# A minibinder against a Micromonospora barstar domain protein

The starting design, a 67-residue minibinder, rested its first and third helices and a loop against its target, a barstar (barnase inhibitor) domain-containing protein from Micromonospora.

Target sequence: MIEGYAFGLPSWLSIADACPTDASGERTVLPAARARSRAGLFTALVGALDLPGHVGRNWDALADSLRDRLDAGPLTLVVDEAAQLLADEPVGHLGLLLAVLGGAAGDAPHPLRVVLRDAPERVPDVRRRTARALPRR

Starting binder sequence: SKDMFQLIKEEIENSPDTEEEIAKKAEAEARRRGEPSFTPSLIMRVVKFFAELLRLYEEANGEPRRR

A model of the two together, with the target as the first chain:
Amino acid sequence: MIEGYAFGLPSWLSIADACPTDASGERTVLPAARARSRAGLFTALVGALDLPGHVGRNWDALADSLRDRLDAGPLTLVVDEAAQLLADEPVGHLGLLLAVLGGAAGDAPHPLRVVLRDAPERVPDVRRRTARALPRR
Amino acid sequence: SKDMFQLIKEEIENSPDTEEEIAKKAEAEARRRGEPSFTPSLIMRVVKFFAELLRLYEEANGEPRRR
């Protein structure tokens, strides 16, 4: 349910139907099929970012962990099957994730790139969900 | 009914209040709803994110051509 294209994506965020070939820094994959729920997302991110298993399962802990990771160097996070990302949660959860990622991208000394990837037939759905999560105008 | 994220988004989009004022309103509403996952820190991250994106959008659409 897209009410027209109102706002472009931030520079650290892209939507694609293929994995990037020229990633800056370490590239890691988040399998969104394992991240349909909030709990699944946090578990999958612990794996994708190689975090200690005792890291808190909350948005603030994720923000801190991302900041710490980006202190060490640039990161490209590729979300595979991105239409499934937080698909079992209310739409606002995707917005929360993007806000945490955006804060890290803006605050950290090394760049974060996030690629929301899916098969071509699902890319329009990824675009619609992302547009709903971002401000309009 | 709107969840906390949508409430914050709409306040940023429509209100003349400062980021701090919006954050305090959202904190009070999260307490009223019994939503402890919306900590003051998380709320401020959401507020700053939306405010920054909206500023960039307005600059791109209302400003002269950049250098």

The binder's third helix ran from an acidic patch, target Asp60 and Asp64, across a hydrophobic surface around target Leu96 and Ala99, to the target's tail, Leu134 to Arg137. The first helix lay alongside, reaching both that surface and the tail. All structures and effects on binding here were computed, and none has been checked by experiment. Each mutant carried one change to the running best, initially the starting design.

## The first helix and the loop

Leucine in place of binder Phe5 produced essentially unaltered predicted binding. The ring had lain against target Gly92, Gly95 and Leu96; leucine reached only the glycines, and binder Glu13 stopped packing against target Pro135. A smaller hydrophobic side chain apparently sufficed, but it offered no advantage, and Phe5 stayed.

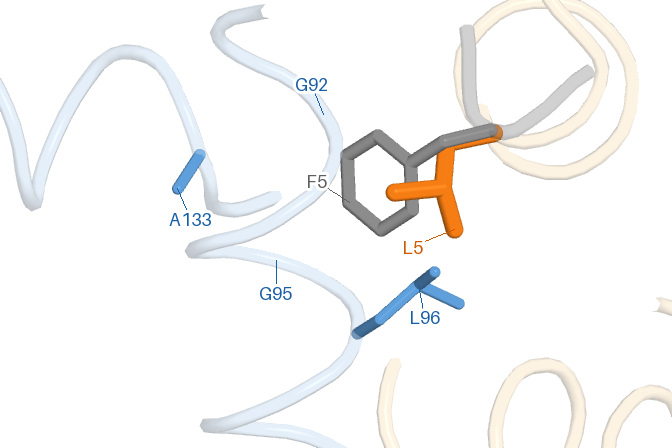
Leucine (orange) in place of binder Phe5 (gray), with target Gly92, Gly95, Leu96 and Ala133 in blue. Each close-up shows one of several predicted models, with close polar atoms joined by dashes; the description keeps to bonds found in a majority of the models.

The mutant with glutamate in place of binder Ser37 was predicted to come out far ahead of the running best. The loop serine had no steady partner, whereas glutamate formed a salt bridge with target Arg38 and both hydrogen-bonded to and packed against target Trp59. Its length and charge seemed well matched to this pair, and the mutant became the running best.

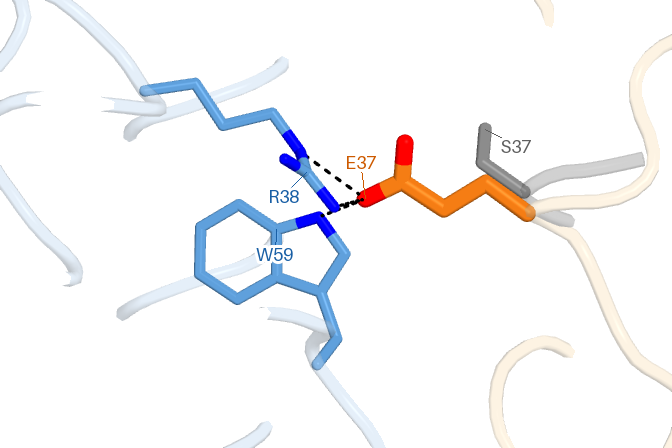
Glutamate in place of binder Ser37, beside target Arg38 and Trp59.

## The acidic patch and its surroundings

Applied to this binder, leucine in place of Arg45 was predicted to be detrimental to binding. From the third helix, the arginine had formed salt bridges with target Asp60 and Asp64 and leaned on target Ala63. Leucine met target Ala99 and Val100 instead, a hydrophobic contact that probably could not repay the lost charge pairs. Arg45 was kept.

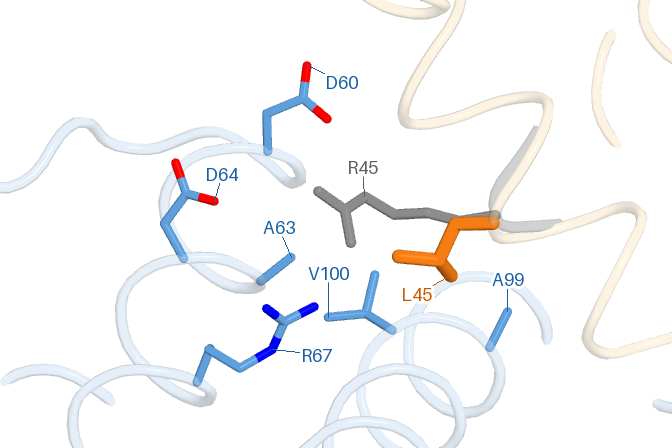
Leucine in place of binder Arg45, with target Asp60, Ala63, Asp64, Ala99 and Val100.

In comparison to the running best, the binder carrying glutamine in place of Glu37 showed a large loss of predicted affinity. Glutamine is nearly the same size but uncharged, and it held neither target Arg38 nor Trp59. A new hydrogen bond from binder Asp3 to the backbone of target Gly92 did not compensate. This pointed to charge as the loop's anchor, and Glu37 remained.

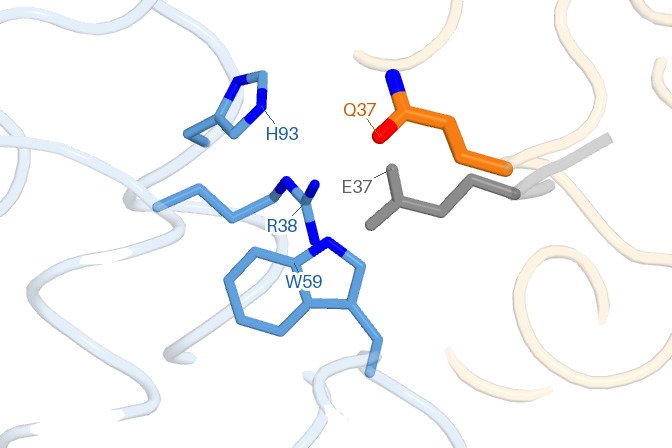
Glutamine in place of binder Glu37, near target Arg38, Trp59 and His93.

Once tryptophan was put in place of binder Phe49, the modelled interaction was undermined. Midway along the third helix, phenylalanine had nestled among target Trp12, Leu98, Ala99, Gly102 and Leu134. Tryptophan kept these and added target Pro10, while binder Phe50 gained target Leu134. The contacts did not explain the loss, though the larger ring may have fitted less comfortably. Phe49 stayed.

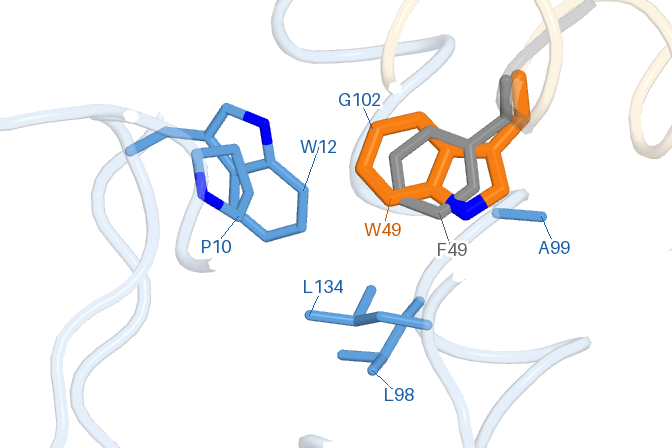
Tryptophan in place of binder Phe49, among target Pro10, Trp12, Leu98, Ala99 and Leu134.

What histidine in place of binder Leu42 produced was much weaker predicted binding. Leucine, early in the third helix, had sat against target Trp59 and Leu96. The mutant could not be placed reliably on the target, so its contacts were unknown. A polar ring plausibly suited this hydrophobic spot poorly, and leucine was retained.

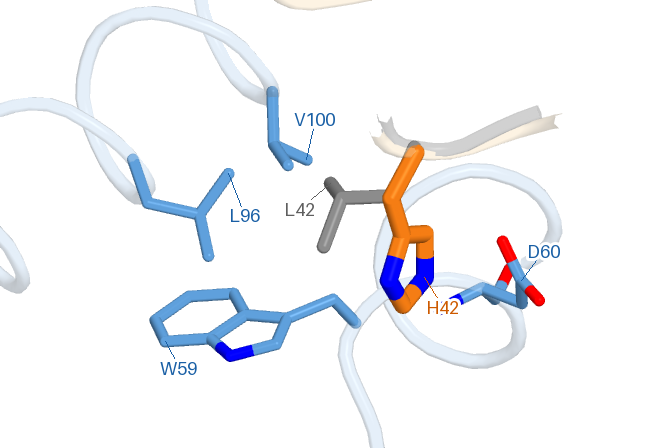
Histidine in place of binder Leu42, with target Trp59, Asp60, Leu96 and Val100.

With asparagine in place of Thr39, the binder was expected to fall far behind the running best. Both loop residues hydrogen-bonded to target Asp60. Elsewhere, binder Phe5 lost target Ala133, while binder Tyr57 gained contacts with target Gly8 and Arg136. None of this accounted for so large a drop; perhaps the branched threonine, which was kept, helped shape the turn into the third helix.

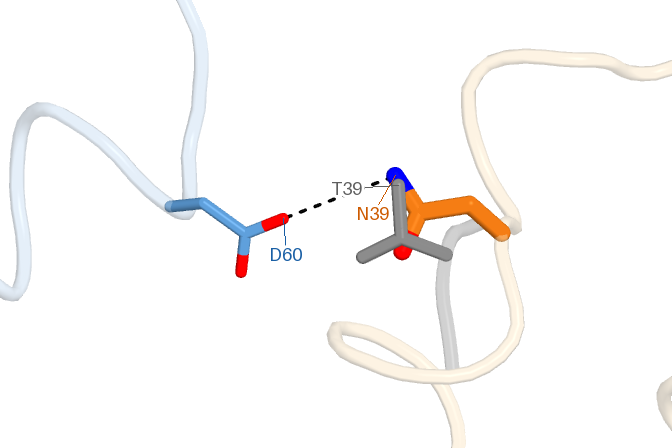
Asparagine in place of binder Thr39, beside target Asp60.

## The target's tail

Glutamate in place of binder Tyr57 was predicted to be neutral for binding. Late in the third helix, tyrosine had rested on target Phe7 and Arg137; glutamate only grazed target Pro135, Arg136 and Arg137. Binder Phe5, Lys9 and Leu42 also lost some packing. An acid near arginines did not guarantee a salt bridge, and Tyr57 stayed.

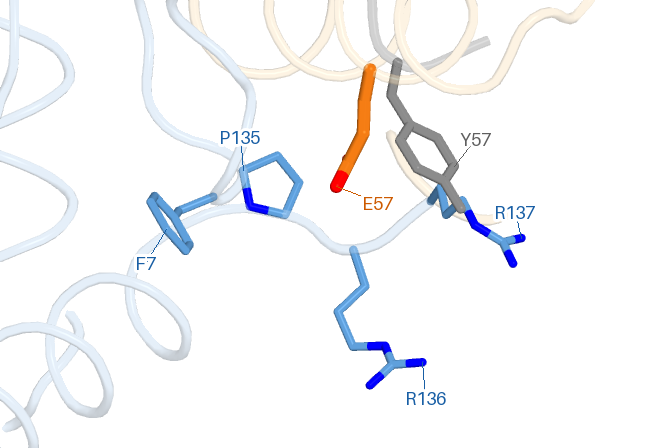
Glutamate in place of binder Tyr57, with target Phe7, Pro135, Arg136 and Arg137.

Compared with the running best, the binder carrying histidine in place of Lys9 lost predicted affinity. This first-helix lysine had lain along target Leu134 and Pro135. Histidine kept both contacts and added a hydrogen bond to the backbone of that leucine, leaving no obvious cause for the decline. Lysine's charge or flexibility may have mattered, and it was kept.

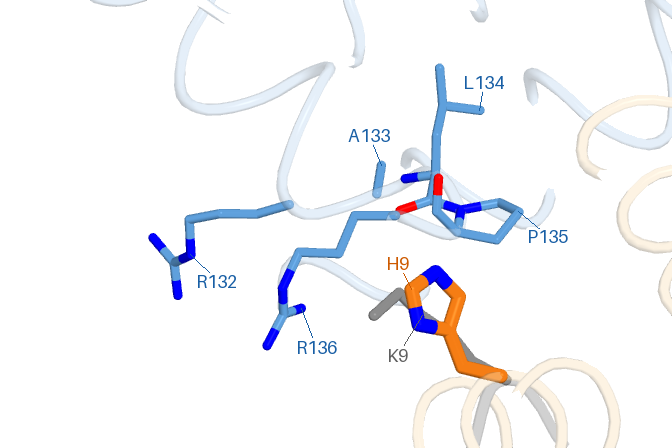
Histidine in place of binder Lys9, alongside target Arg132 through Arg136.

## The start of the third helix

Once arginine stood in place of binder Ser41, the computed interaction was strengthened. Serine's hydrogen bond to target Asp60 gave way to a salt bridge with target Asp64, while binder Phe5 lost touch with target Ala133. The long, positive side chain probably complemented the acidic patch better than a short hydroxyl group. Arg41 joined Glu37 in the running best.

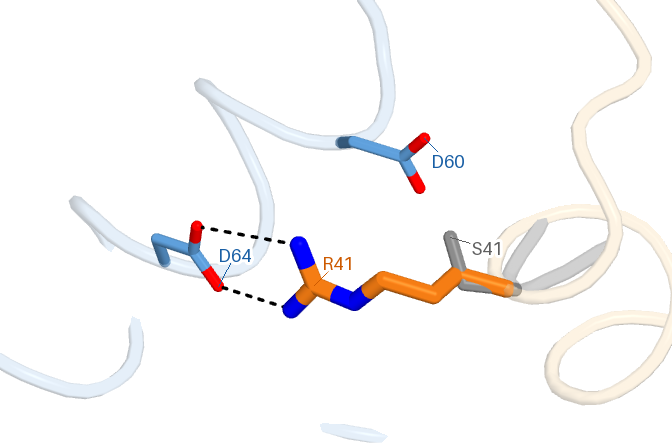
Arginine in place of binder Ser41, with target Asp60 and Asp64.

## Around target Pro135 and Arg137

Methionine in place of binder Glu13 produced weaker predicted binding. From the first helix, glutamate had packed against target Pro135 and Arg136 and hydrogen-bonded to the latter's backbone. Methionine kept only the proline contact, and binder Lys9 traded packing against target Leu134 for a hydrogen bond to the backbone of target Arg132. Losing the carboxylate's hold on the tail was the likely cost, and Glu13 remained.

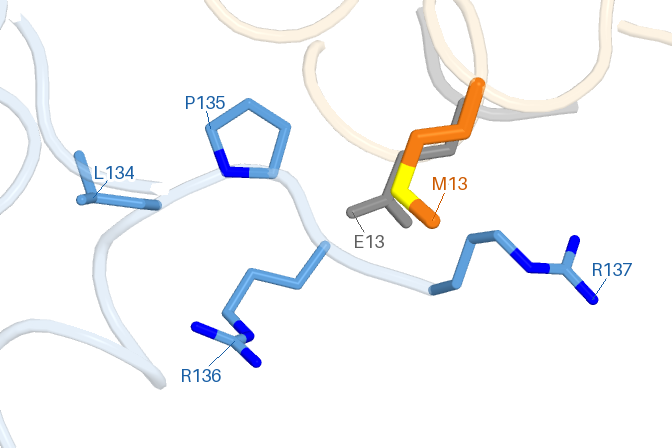
Methionine in place of binder Glu13, alongside target Leu134 through Arg137.

The mutant with leucine in place of binder Phe50 was expected to come out ahead of the running best. Either side chain met target Pro135 from the third helix. Binder Tyr57 now reached that proline and binder Lys9 left it, while binder Phe49 lost target Trp12. The smaller residue may have let the tail settle better, although the contacts gave no clear reason. Leu50 was carried forward.

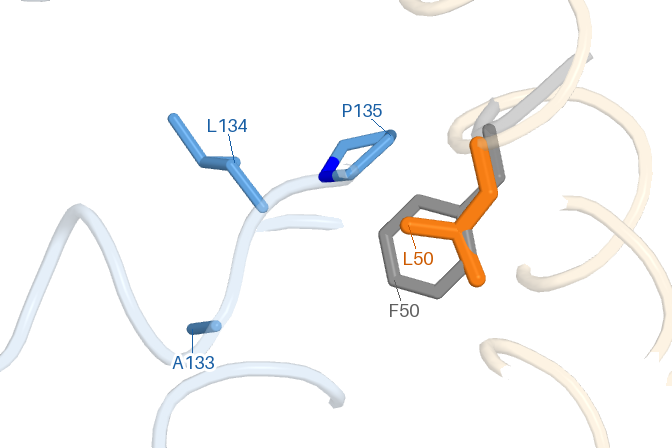
Leucine in place of binder Phe50, with target Ala133, Leu134 and Pro135.

Applied to this binder, isoleucine in place of Glu63 was predicted to be neutral. In the loop beyond the third helix, glutamate had no lasting contact, and isoleucine merely brushed target Arg137. Binder Leu54 and Tyr57 gained contacts with the tail, but Tyr57 released target Gly8 and binder Leu42 released target Leu96. These shifts may have cancelled out, and the change was not kept.

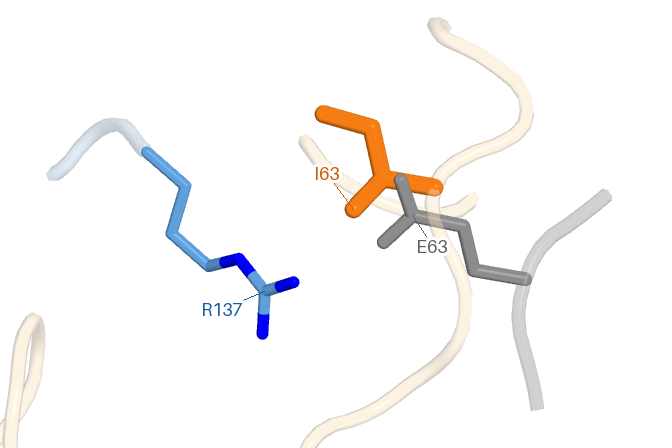
Isoleucine in place of binder Glu63, near target Arg137.

## The surface at target Gly92 and Gly95

Relative to the running best, the binder carrying asparagine in place of Phe5 showed a loss of computed affinity. Asparagine still met target Gly92, Gly95 and Leu96 but no longer reached target Ala133; binder Phe49 regained target Trp12. Glycines leave a helix surface open, and a small polar amide probably covered it less well than phenylalanine or leucine. Phe5 stayed.

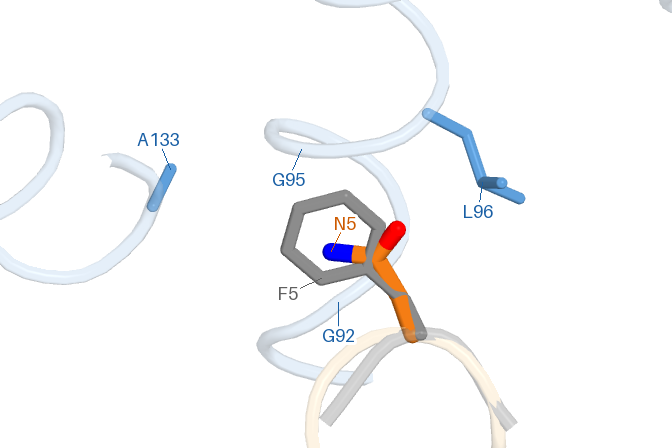
Asparagine in place of binder Phe5, with target Gly92, Gly95, Leu96 and Ala133.

With tyrosine in place of binder Phe5, the modelled interaction was preserved at about the level of the running best. Tyrosine retained all the ring's packing and added a hydrogen bond to the backbone of target Ala133. That bond brought no clear benefit, consistent with hydrophobic cover being what counted here. The running best was unchanged.

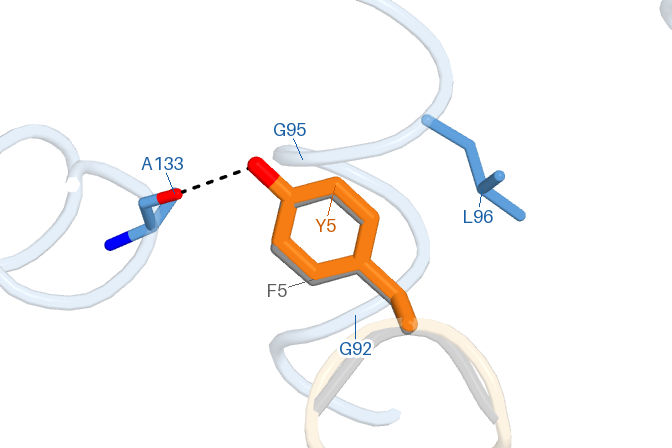
Tyrosine in place of binder Phe5, with target Gly92, Gly95, Leu96 and Ala133.

## The tail and the loop around target Pro10

What glutamine in place of binder Leu53 produced was much the same predicted binding. This third-helix leucine had touched target Pro10, Leu134 and Pro135, and glutamine kept both prolines. Binder Leu42 lost target Leu96, and binder Tyr57 lost target Gly8. The position seemed to tolerate a polar side chain that could still pack, but Leu53 was retained.

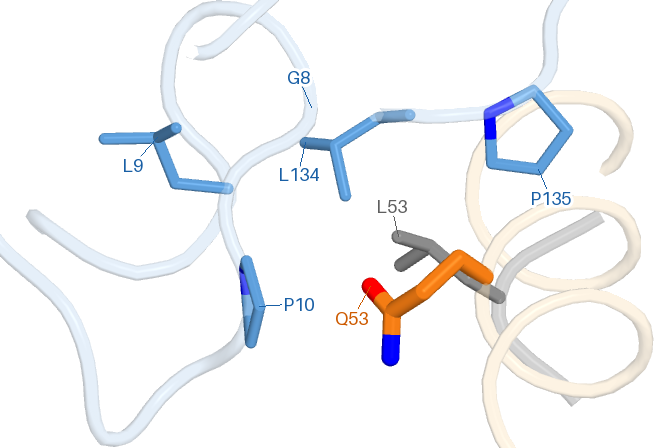
Glutamine in place of binder Leu53, with target Gly8, Pro10, Leu134 and Pro135.

The mutant with aspartate in place of binder Glu13 was predicted to fall behind the running best. Glutamate by now had a salt bridge with target Arg136 as well as its backbone hydrogen bond and packing. Aspartate, one carbon shorter, scarcely reached target Pro135 and Arg136, and binder Tyr57 lost target Gly8. Taken with methionine, this suggested that both reach and a carboxylate were needed. Glu13 stayed.

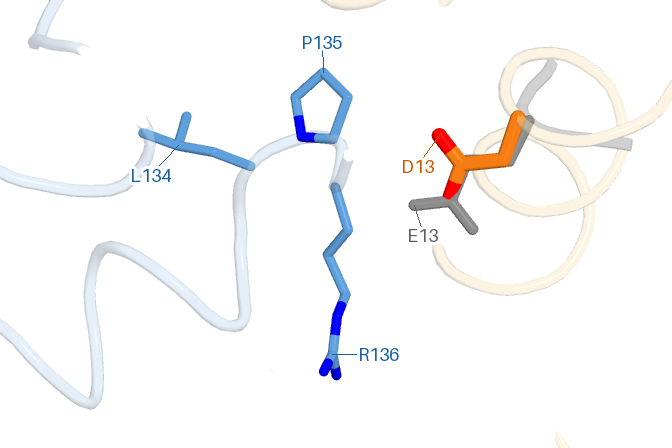
Aspartate in place of binder Glu13, with target Leu134, Pro135 and Arg136.

## The interface as a whole

The best design overall combined Glu37, Arg41 and Leu50. Its interface was modelled with confidence, and it was predicted to bind far better than the start.

Final binder sequence: SKDMFQLIKEEIENSPDTEEEIAKKAEAEARRRGEPEFTPRLIMRVVKFLAELLRLYEEANGEPRRR

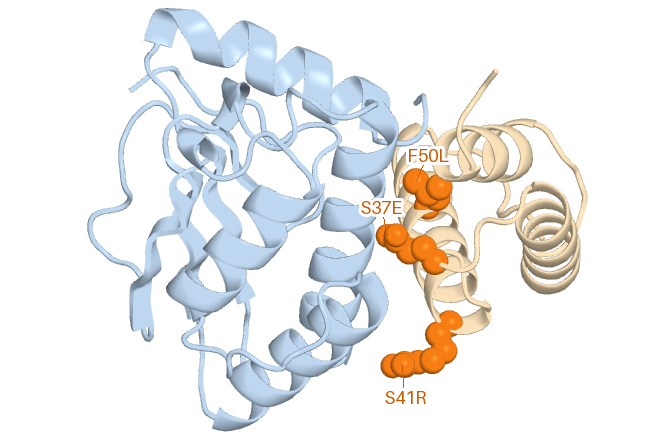
The final complex, with the target pale blue, the binder pale orange and the side chains that differ from the start as orange spheres.

The predictions favored matched charges on side chains long enough to reach their partners: binder Glu37 for target Arg38 and Trp59, binder Glu13 for target Arg136, and binder Arg41 for target Asp64. They also preferred arginine to leucine at binder position 45, although in the final model it only packed against target Ala63.

Between these anchors, they favored hydrophobic binder residues of suitable size: leucine at 42, phenylalanine over tryptophan at 49, leucine over phenylalanine at 50, and an aromatic residue or leucine at 5. Binder Thr39 and Lys9 were worth keeping for less evident reasons, while positions 53, 57 and 63 each tolerated the one alternative tried. The changes to avoid above all, by these predictions, were removing the charge at binder position 37, or putting histidine at 42 or asparagine at 39.